Reading a nanobody interface, one step at a time

The target is a SnoaL-like domain-containing protein from Nocardioides: MAETVQLLTTYAESIATRDWTRLRAVLADTTVVTLLHTGEQYDADGFVAFNRDYDGGWVFTADEVVDGGERGVLRAHVELEGETFHVATFASLDATSDRLTDLVEVWTEAVSPHPARG

The starting nanobody, numbered sequentially like the target, is: QVQLQESGGGLVQAGGSLRLSCAASGRTGSIGYVGWFRQAPGKEREFVAAINRSSGSTNYADSVKGRFTISRDNAKNTVYLQMNSLKPEDTAVYYCAAAIEFKGAFRFGYWGQGTQVTVSS

Backbone model:
Amino acid sequence: MAETVQLLTTYAESIATRDWTRLRAVLADTTVVTLLHTGEQYDADGFVAFNRDYDGGWVFTADEVVDGGERGVLRAHVELEGETFHVATFASLDATSDRLTDLVEVWTEAVSPHPARG
Amino acid sequence: QVQLQESGGGLVQAGGSLRLSCAASGRTGSIGYVGWFRQAPGKEREFVAAINRSSGSTNYADSVKGRFTISRDNAKNTVYLQMNSLKPEDTAVYYCAAAIEFKGAFRFGYWGQGTQVTVSS
Repeated sequence: MAETVQLLTTYAESIATRDWTRLRAVLADTTVVTLLHTGEQYDADGFVAFNRDYDGGWVFTADEVVDGGERGVLRAHVELEGETFHVATFASLDATSDRLTDLVEVWTEAVSPHPARG
Repeated sequence: QVQLQESGGGLVQAGGSLRLSCAASGRTGSIGYVGWFRQAPGKEREFVAAINRSSGSTNYADSVKGRFTISRDNAKNTVYLQMNSLKPEDTAVYYCAAAIEFKGAFRFGYWGQGTQVTVSS
């Protein structure tokens, strides 16, 4: 039950510290990661490379991990060049490998409320 | 922390051509996209074209496809808009804009001051 939460915590720490070996270790070999907001998909190795290839002084901070049993959610944000980006990462436990699988991420930039919103 | 300066605007006859330049300075390494927008008097600002600085992928508004070409020179931190077969309807102030991008999320948060393009009939 808490194993998905522990894995998502390690997932977040790995990204925050740029520990790509540790990031790879929490992903099941057969996982697919979907970026919901773009439709892009990655296998485990591709997703690690995707993260590693982002340049700059971005800072990743985990905000919370929600325990949903077999599926959990990490909420986090990134600071980069004065901009904030938010993410929700959904992941399931692959009981065979005790690793994360079936990852879905949605990212958005932080914006001020639109003036037209009432 | 990102400054954009447009150049290349002016007056041109219908059917003519112009090339706009957008020079970026400051902390440019995290810019993911550079785009061009335009605003005619009394109208809303509209998207014209954008280029992904890393991949070189381009997107265009339907009204300019086949006539306008966006390109980049990353060594000079400059993006160009080649505008061919200009029409009076293309008359507007053209703005360069840049977006910091992360994991496919972005918005155009940095804007130049604009350059006037006037197409006479």

All structures and binding outcomes here are computed predictions, not measurements.

Binder Gly29, in CDR1, has no lasting contact with the target. Would G29Q be a gain or a loss?

Result: Neither, as predicted. Gln29 also finds no steady partner, so the starting design remains the baseline, the best design so far.

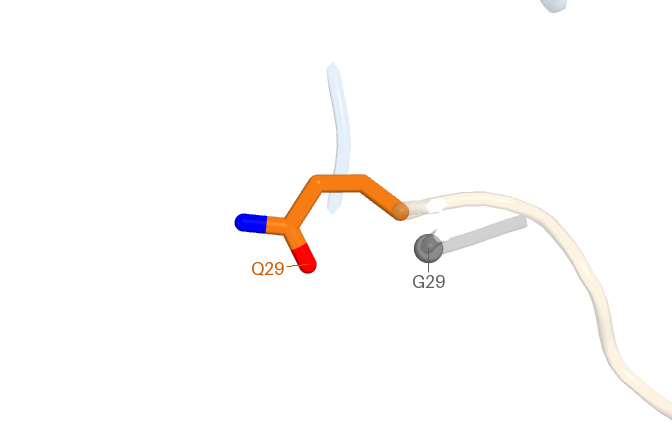
G29Q, with the old residue gray and the new one orange; target residues, otherwise blue, are too distant to appear. In every panel, a dashed line is a polar contact in that particular model; the description keeps to bonds found in a majority of the models.

In CDR3, Gly104 grazes target His37, Thr38 and Tyr54, while Phe106 brushes target Phe85 and Glu109. What happens with G104L and F106D?

Result: Predicted binding falls sharply, and the nanobody cannot be placed reliably. Leucine may crowd the loop, or aspartate may be repelled by target Glu109. Both are dropped.

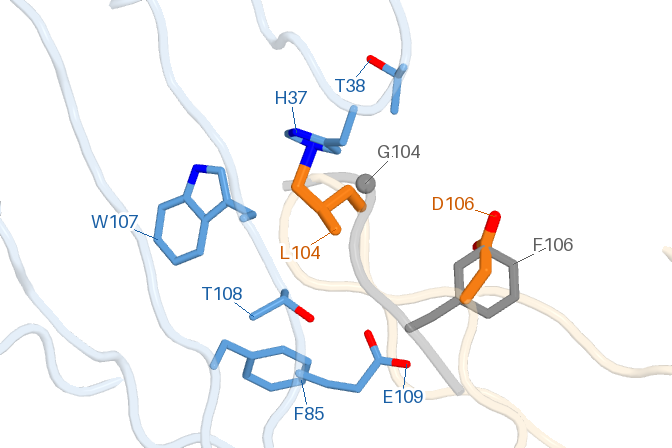
G104L and F106D with target His37, Thr38, Phe85 and Glu109.

Binder Arg27 forms a salt bridge with target Glu81, and binder Arg107 with target Glu83. Is R27S with R107S a downgrade?

Result: No, a lateral move in predicted binding, and the baseline stands. Ser27 hardly reaches Glu81, but Ser107 hydrogen-bonds to Glu83 and rests against target Phe85 and Glu109. Neither salt bridge appears essential.

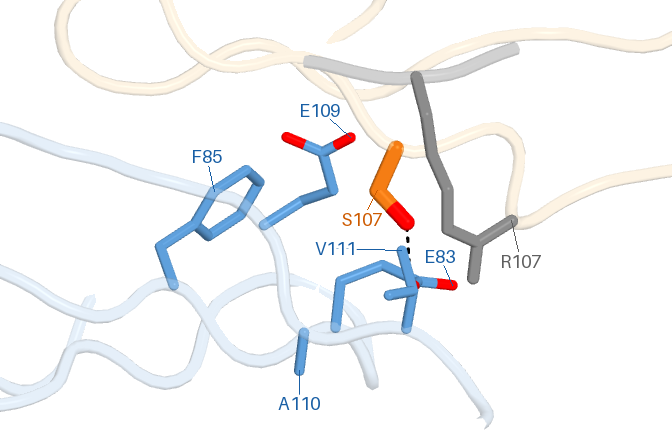
R107S with target Glu83, Phe85 and Glu109.

Binder Glu101 lies against target Tyr54 and hydrogen-bonds to it. Binder Tyr110 hydrogen-bonds to the target's Glu83 and Glu81 backbone. What is the consequence of E101K with Y110R?

Result: Reduced predicted binding, so neither is kept. Arg110 makes a salt bridge with Glu83, but Lys101 holds Tyr54 only through a backbone hydrogen bond. Lost packing may outweigh the added charge pairing.

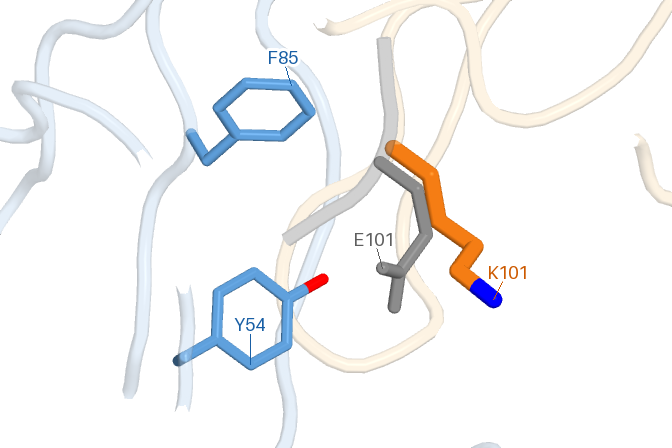
E101K with target Tyr54 and Phe85.

Binder Phe102 nestles among target Tyr54, Trp58, Val78, Phe85 and Trp107. Binder Lys103 lies against target Phe50, Tyr54 and Trp107 and hydrogen-bonds to Asn51. Is F102L with K103R enhancing, neutral or detrimental?

Result: Strongly detrimental in the prediction, with no dependable bound arrangement. Though both substitutions are conservative, leucine may underfill the aromatic pocket, or arginine's broad tip may not fit.

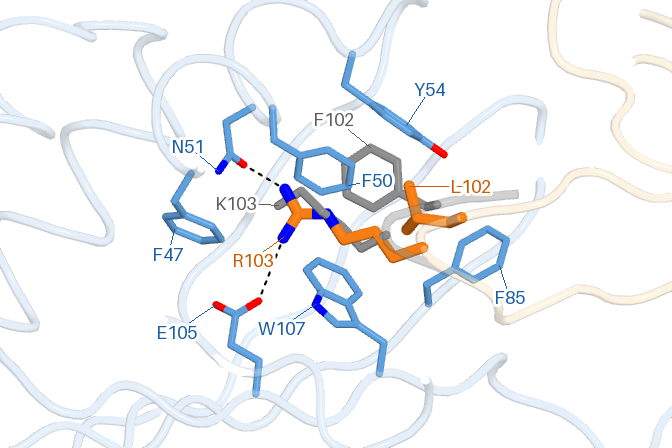
F102L and K103R with target Phe50, Asn51, Tyr54, Phe85 and Trp107.

Binder Ile100 contacts target Leu80, Glu83 and Phe85, and binder Ala105 contacts target Phe85, Trp107 and Thr108. Would you label I100F with A105S gain, loss or neutral?

Result: Neutral for computed binding, and not adopted. Phe100 keeps only Glu83, while Ser105 loses Phe85 but hydrogen-bonds to target Glu109. The new polar bonds may offset the lost hydrophobic contact.

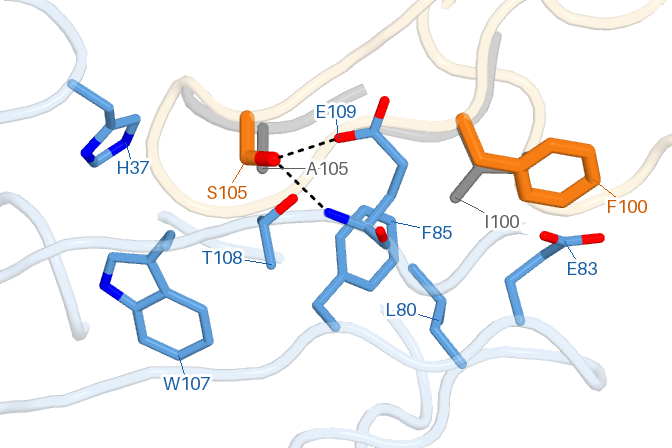
I100F and A105S with target Leu80, Glu83, Phe85, Trp107 and Glu109.

Binder Phe106 only skims target Phe85 and Glu109. Would F106Y help or hurt?

Result: A predicted gain, and Tyr106 enters the baseline. It makes just a glancing contact with Glu109, so the contacts do not explain the benefit of the added hydroxyl.

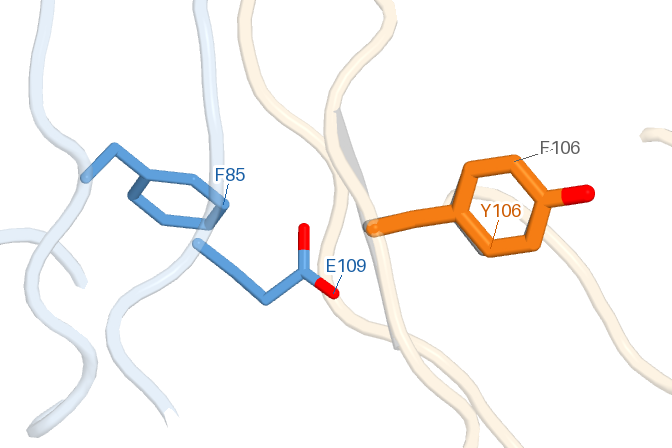
F106Y with target Phe85 and Glu109.

In this baseline, binder Ser30 touches target Leu80. Binder Arg107 pairs with target Glu83 and leans on Glu109 and Val111. What do S30G and R107V do to binding?

Result: Predicted binding increases, and both are carried forward. Gly30 makes a backbone hydrogen bond to target Asp55, and Val107 sits against Glu83 and Glu109. Glycine's flexibility may let CDR1 reach Asp55, though either substitution could be responsible.

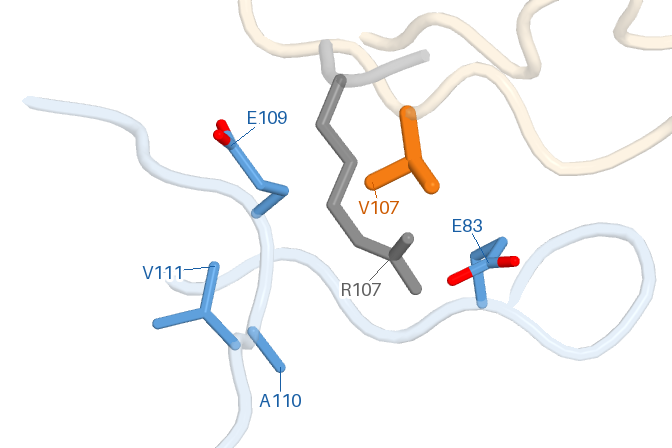
R107V with target Glu83, Glu109, Ala110 and Val111.

Binder Ile100 now touches target Leu80, Glu81, Glu83 and Phe85, while binder Ala105 still meets target Phe85, Trp107 and Thr108. Should I100G with A105V count as a downgrade?

Result: Yes, a large predicted downgrade. Gly100 scarcely reaches the target, while Val105 keeps alanine's partners and adds target Glu109. Glycine may leave a gap or loosen CDR3, and valine's bulk could also contribute.

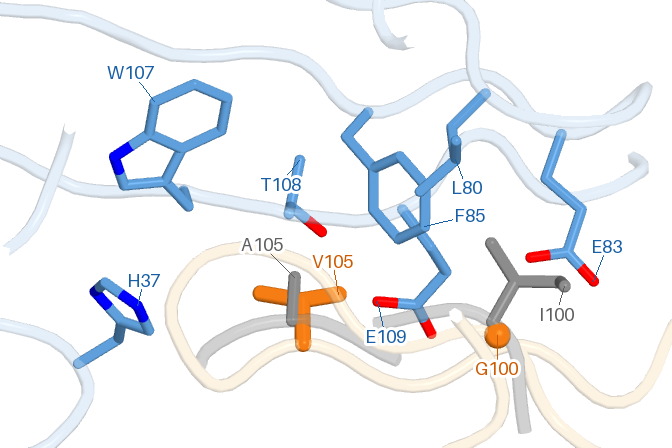
I100G and A105V with target Leu80, Glu83, Phe85, Trp107 and Thr108.

Besides its aromatic contacts and its bond to target Asn51, binder Lys103 makes backbone hydrogen bonds to target His37 and Tyr54. Binder Tyr106 lightly touches target Phe85 and Glu109. How would you summarise the effect of K103N with Y106K?

Result: Greatly reduced predicted binding, with no trustworthy placement. Asparagine may be too short to replace lysine along the aromatic rings, or the loop may need its ring at 106.

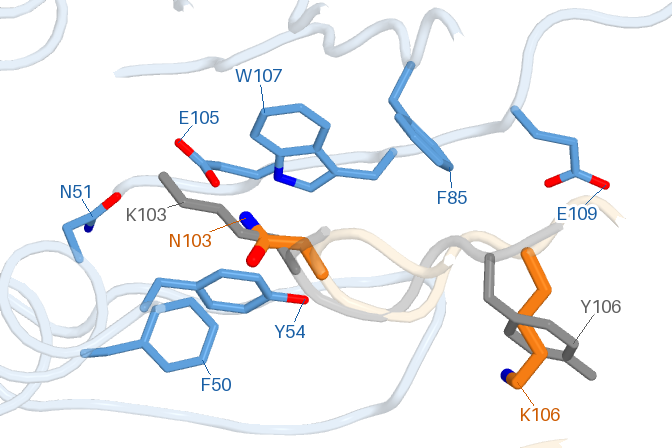
K103N and Y106K with target Phe50, Asn51, Tyr54, Phe85 and Glu109.

Binder Tyr106 sits at the fringe of target Phe85 and Glu109. Is Y106R alone enhancing, neutral or detrimental?

Result: Strongly detrimental to computed affinity. Arg106 has the same faint contacts, so they offer no explanation. Every variant with a charged residue here has fared badly, suggesting that an aromatic ring supports the shape of CDR3.

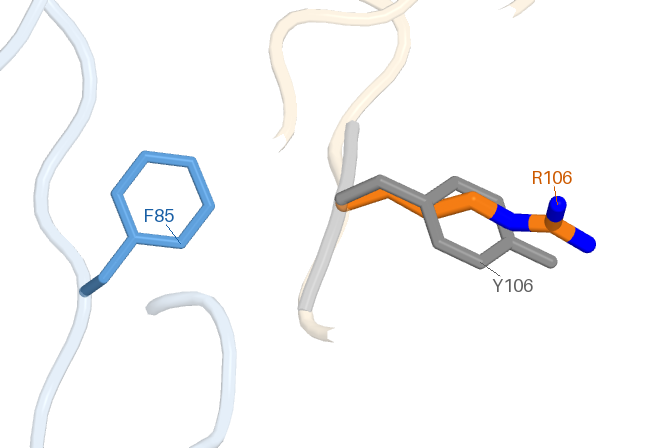
Y106R with target Phe85.

Binder Gly30 has its backbone bond to target Asp55, and binder Ile100 spans target Leu80, Glu81, Glu83 and Phe85. Is G30S with I100F a gain, a loss or neutral?

Result: A predicted loss. Ser30 bonds to Glu81 in place of Asp55, and Phe100 gives up Leu80 and Phe85. Either change could be the cost, and the baseline keeps Gly30 and Ile100.

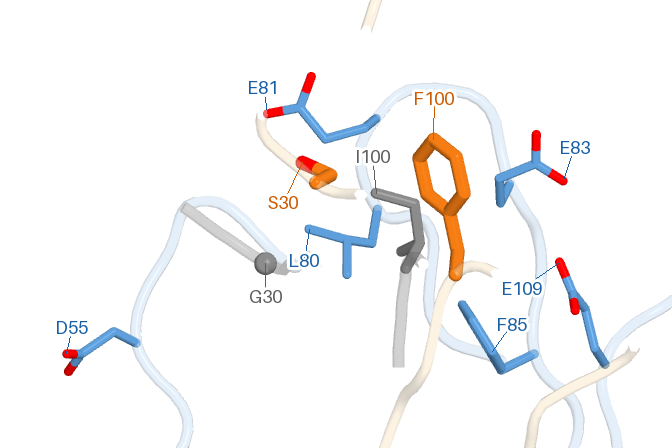
G30S and I100F with target Asp55, Leu80, Glu81, Glu83 and Phe85.

Binder Lys103 runs past target Phe50, Tyr54 and Trp107 and bonds to Asn51. Would K103Y be a gain or a loss?

Result: A large predicted loss. Tyr103 keeps the same partners, although binder Glu101 no longer rests on Tyr54. The contacts hardly explain so steep a drop; lysine's slender shape or positive charge may matter, perhaps because target Glu105 is nearby.

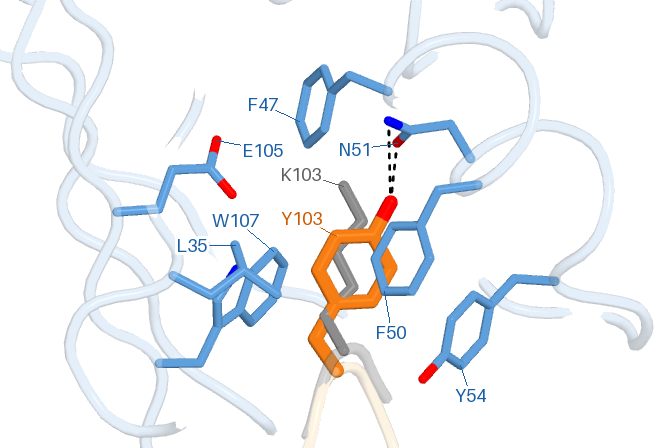
K103Y with target Phe50, Asn51, Tyr54, Glu105 and Trp107.

Binder Gly29 now grazes target Asp55, Gly56 and Glu81, and binder Ile100 covers target Leu80, Glu81, Glu83 and Phe85. What happens with G29Q and I100P?

Result: Modelled binding increases, and both join the baseline. Gln29 settles against Asp55, while Pro100 retains Glu81 and Glu83. Proline may stiffen CDR3 in a useful shape. G29Q alone was neutral, but in a design where it reached nothing, so the credit cannot be assigned.

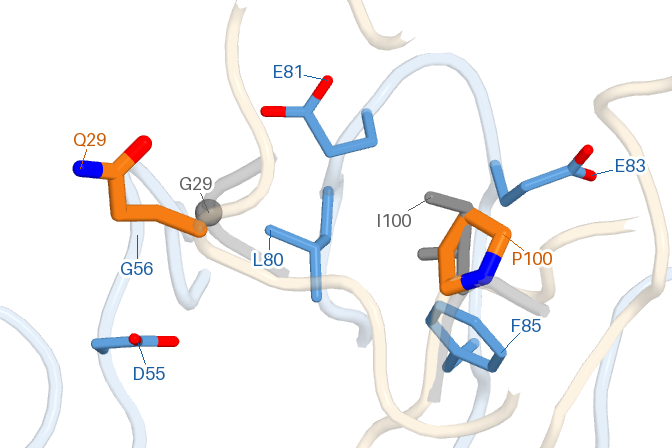
G29Q and I100P with target Asp55, Gly56, Glu81 and Glu83.

Binder Arg53, in CDR2, has no stable target partner, and binder Gly104 just reaches target His37, Thr38 and Tyr54. Is R53G with G104L a downgrade?

Result: Yes, a severe one in the prediction, leaving the binding geometry uncertain. Both variants containing G104L behave this way, which suggests a need for glycine, although neither isolates the substitution.

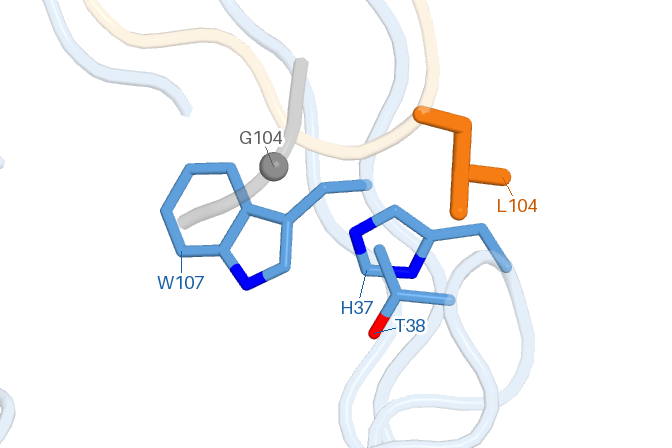
G104L, laid onto the earlier design's pose, with target His37, Thr38 and Trp107.

Binder Pro100 rests against target Glu81 and Glu83. What does P100H mean for binding?

Result: Much weaker predicted binding. His100 touches the same pair, but binder Gly30 loses its bond to target Asp55, and binder Val107 and Tyr110 lose their packing against Glu83 and Glu81, respectively. A bulky ring in place of proline may shift the surrounding loops.

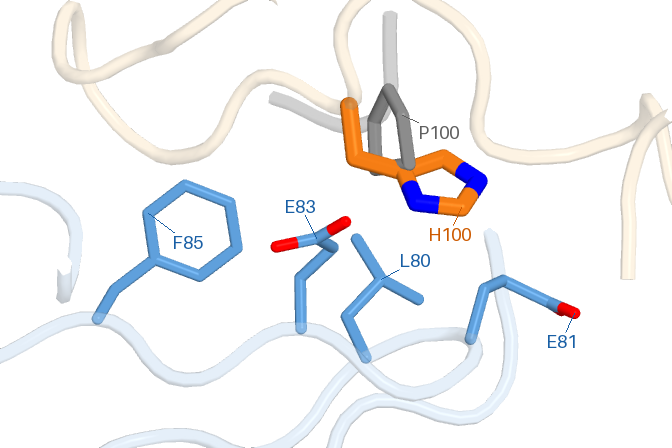
P100H with target Leu80, Glu81, Glu83 and Phe85.

Binder Gly109 makes only slight contact with target Glu83. Would you classify G109N as enhancing, neutral or detrimental?

Result: Neutral for predicted affinity, so the baseline stays. Asn109 hydrogen-bonds to the target's Glu83 and Glu81 backbone, but binder Tyr110 loses its own bond to that backbone. The changes may simply cancel.

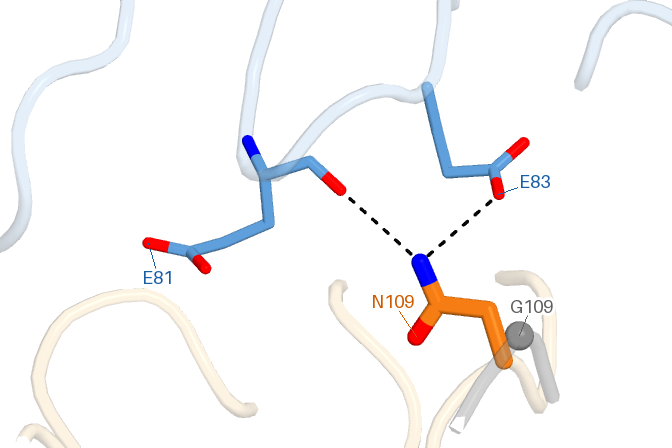
G109N with target Glu81 and Glu83.

The best design overall carries G29Q, S30G, I100P, F106Y and R107V. Its interface is modelled with confidence, and it is predicted to bind far better than the start.

Its sequence is: QVQLQESGGGLVQAGGSLRLSCAASGRTQGIGYVGWFRQAPGKEREFVAAINRSSGSTNYADSVKGRFTISRDNAKNTVYLQMNSLKPEDTAVYYCAAAPEFKGAYVFGYWGQGTQVTVSS

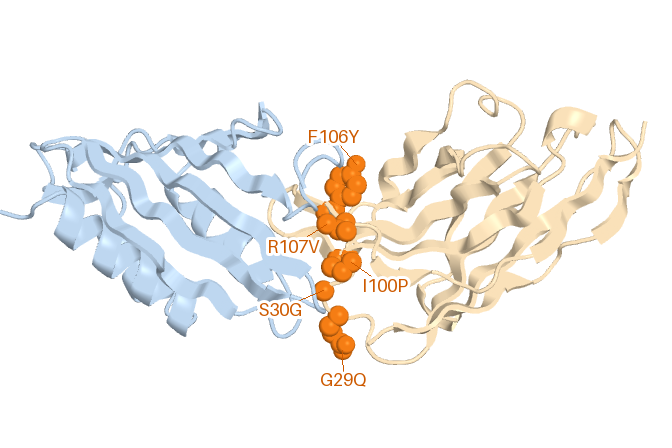
The final complex, with the target pale blue, the binder pale orange and side chains that differ from the start as orange spheres.

The predictions favor a binder whose CDR3 fits closely into the target's aromatic pocket. Binder Phe102 supplies a ring among target Tyr54, Trp58, Val78, Phe85 and Trp107, and binder Lys103 a long, slim chain that passes target Phe50 and bonds to Asn51. Around them, the binder does best with Glu101 against target Tyr54, glycine at 104, a small residue at 105 and an aromatic at 106, preferably tyrosine.

At the acidic rim, the favored binder combination is Gln29 and Gly30 at target Asp55, Pro100 and Tyr110 at target Glu81, and a compact Val107 against target Glu83 and Glu109. Several of these preferences rest on paired substitutions. The predictions argue against replacing Phe102 or Lys103, enlarging Gly104, placing a charge at binder position 106, or using glycine or histidine at 100. Adding positive charge merely because the rim is acidic brings no predicted benefit in these steps.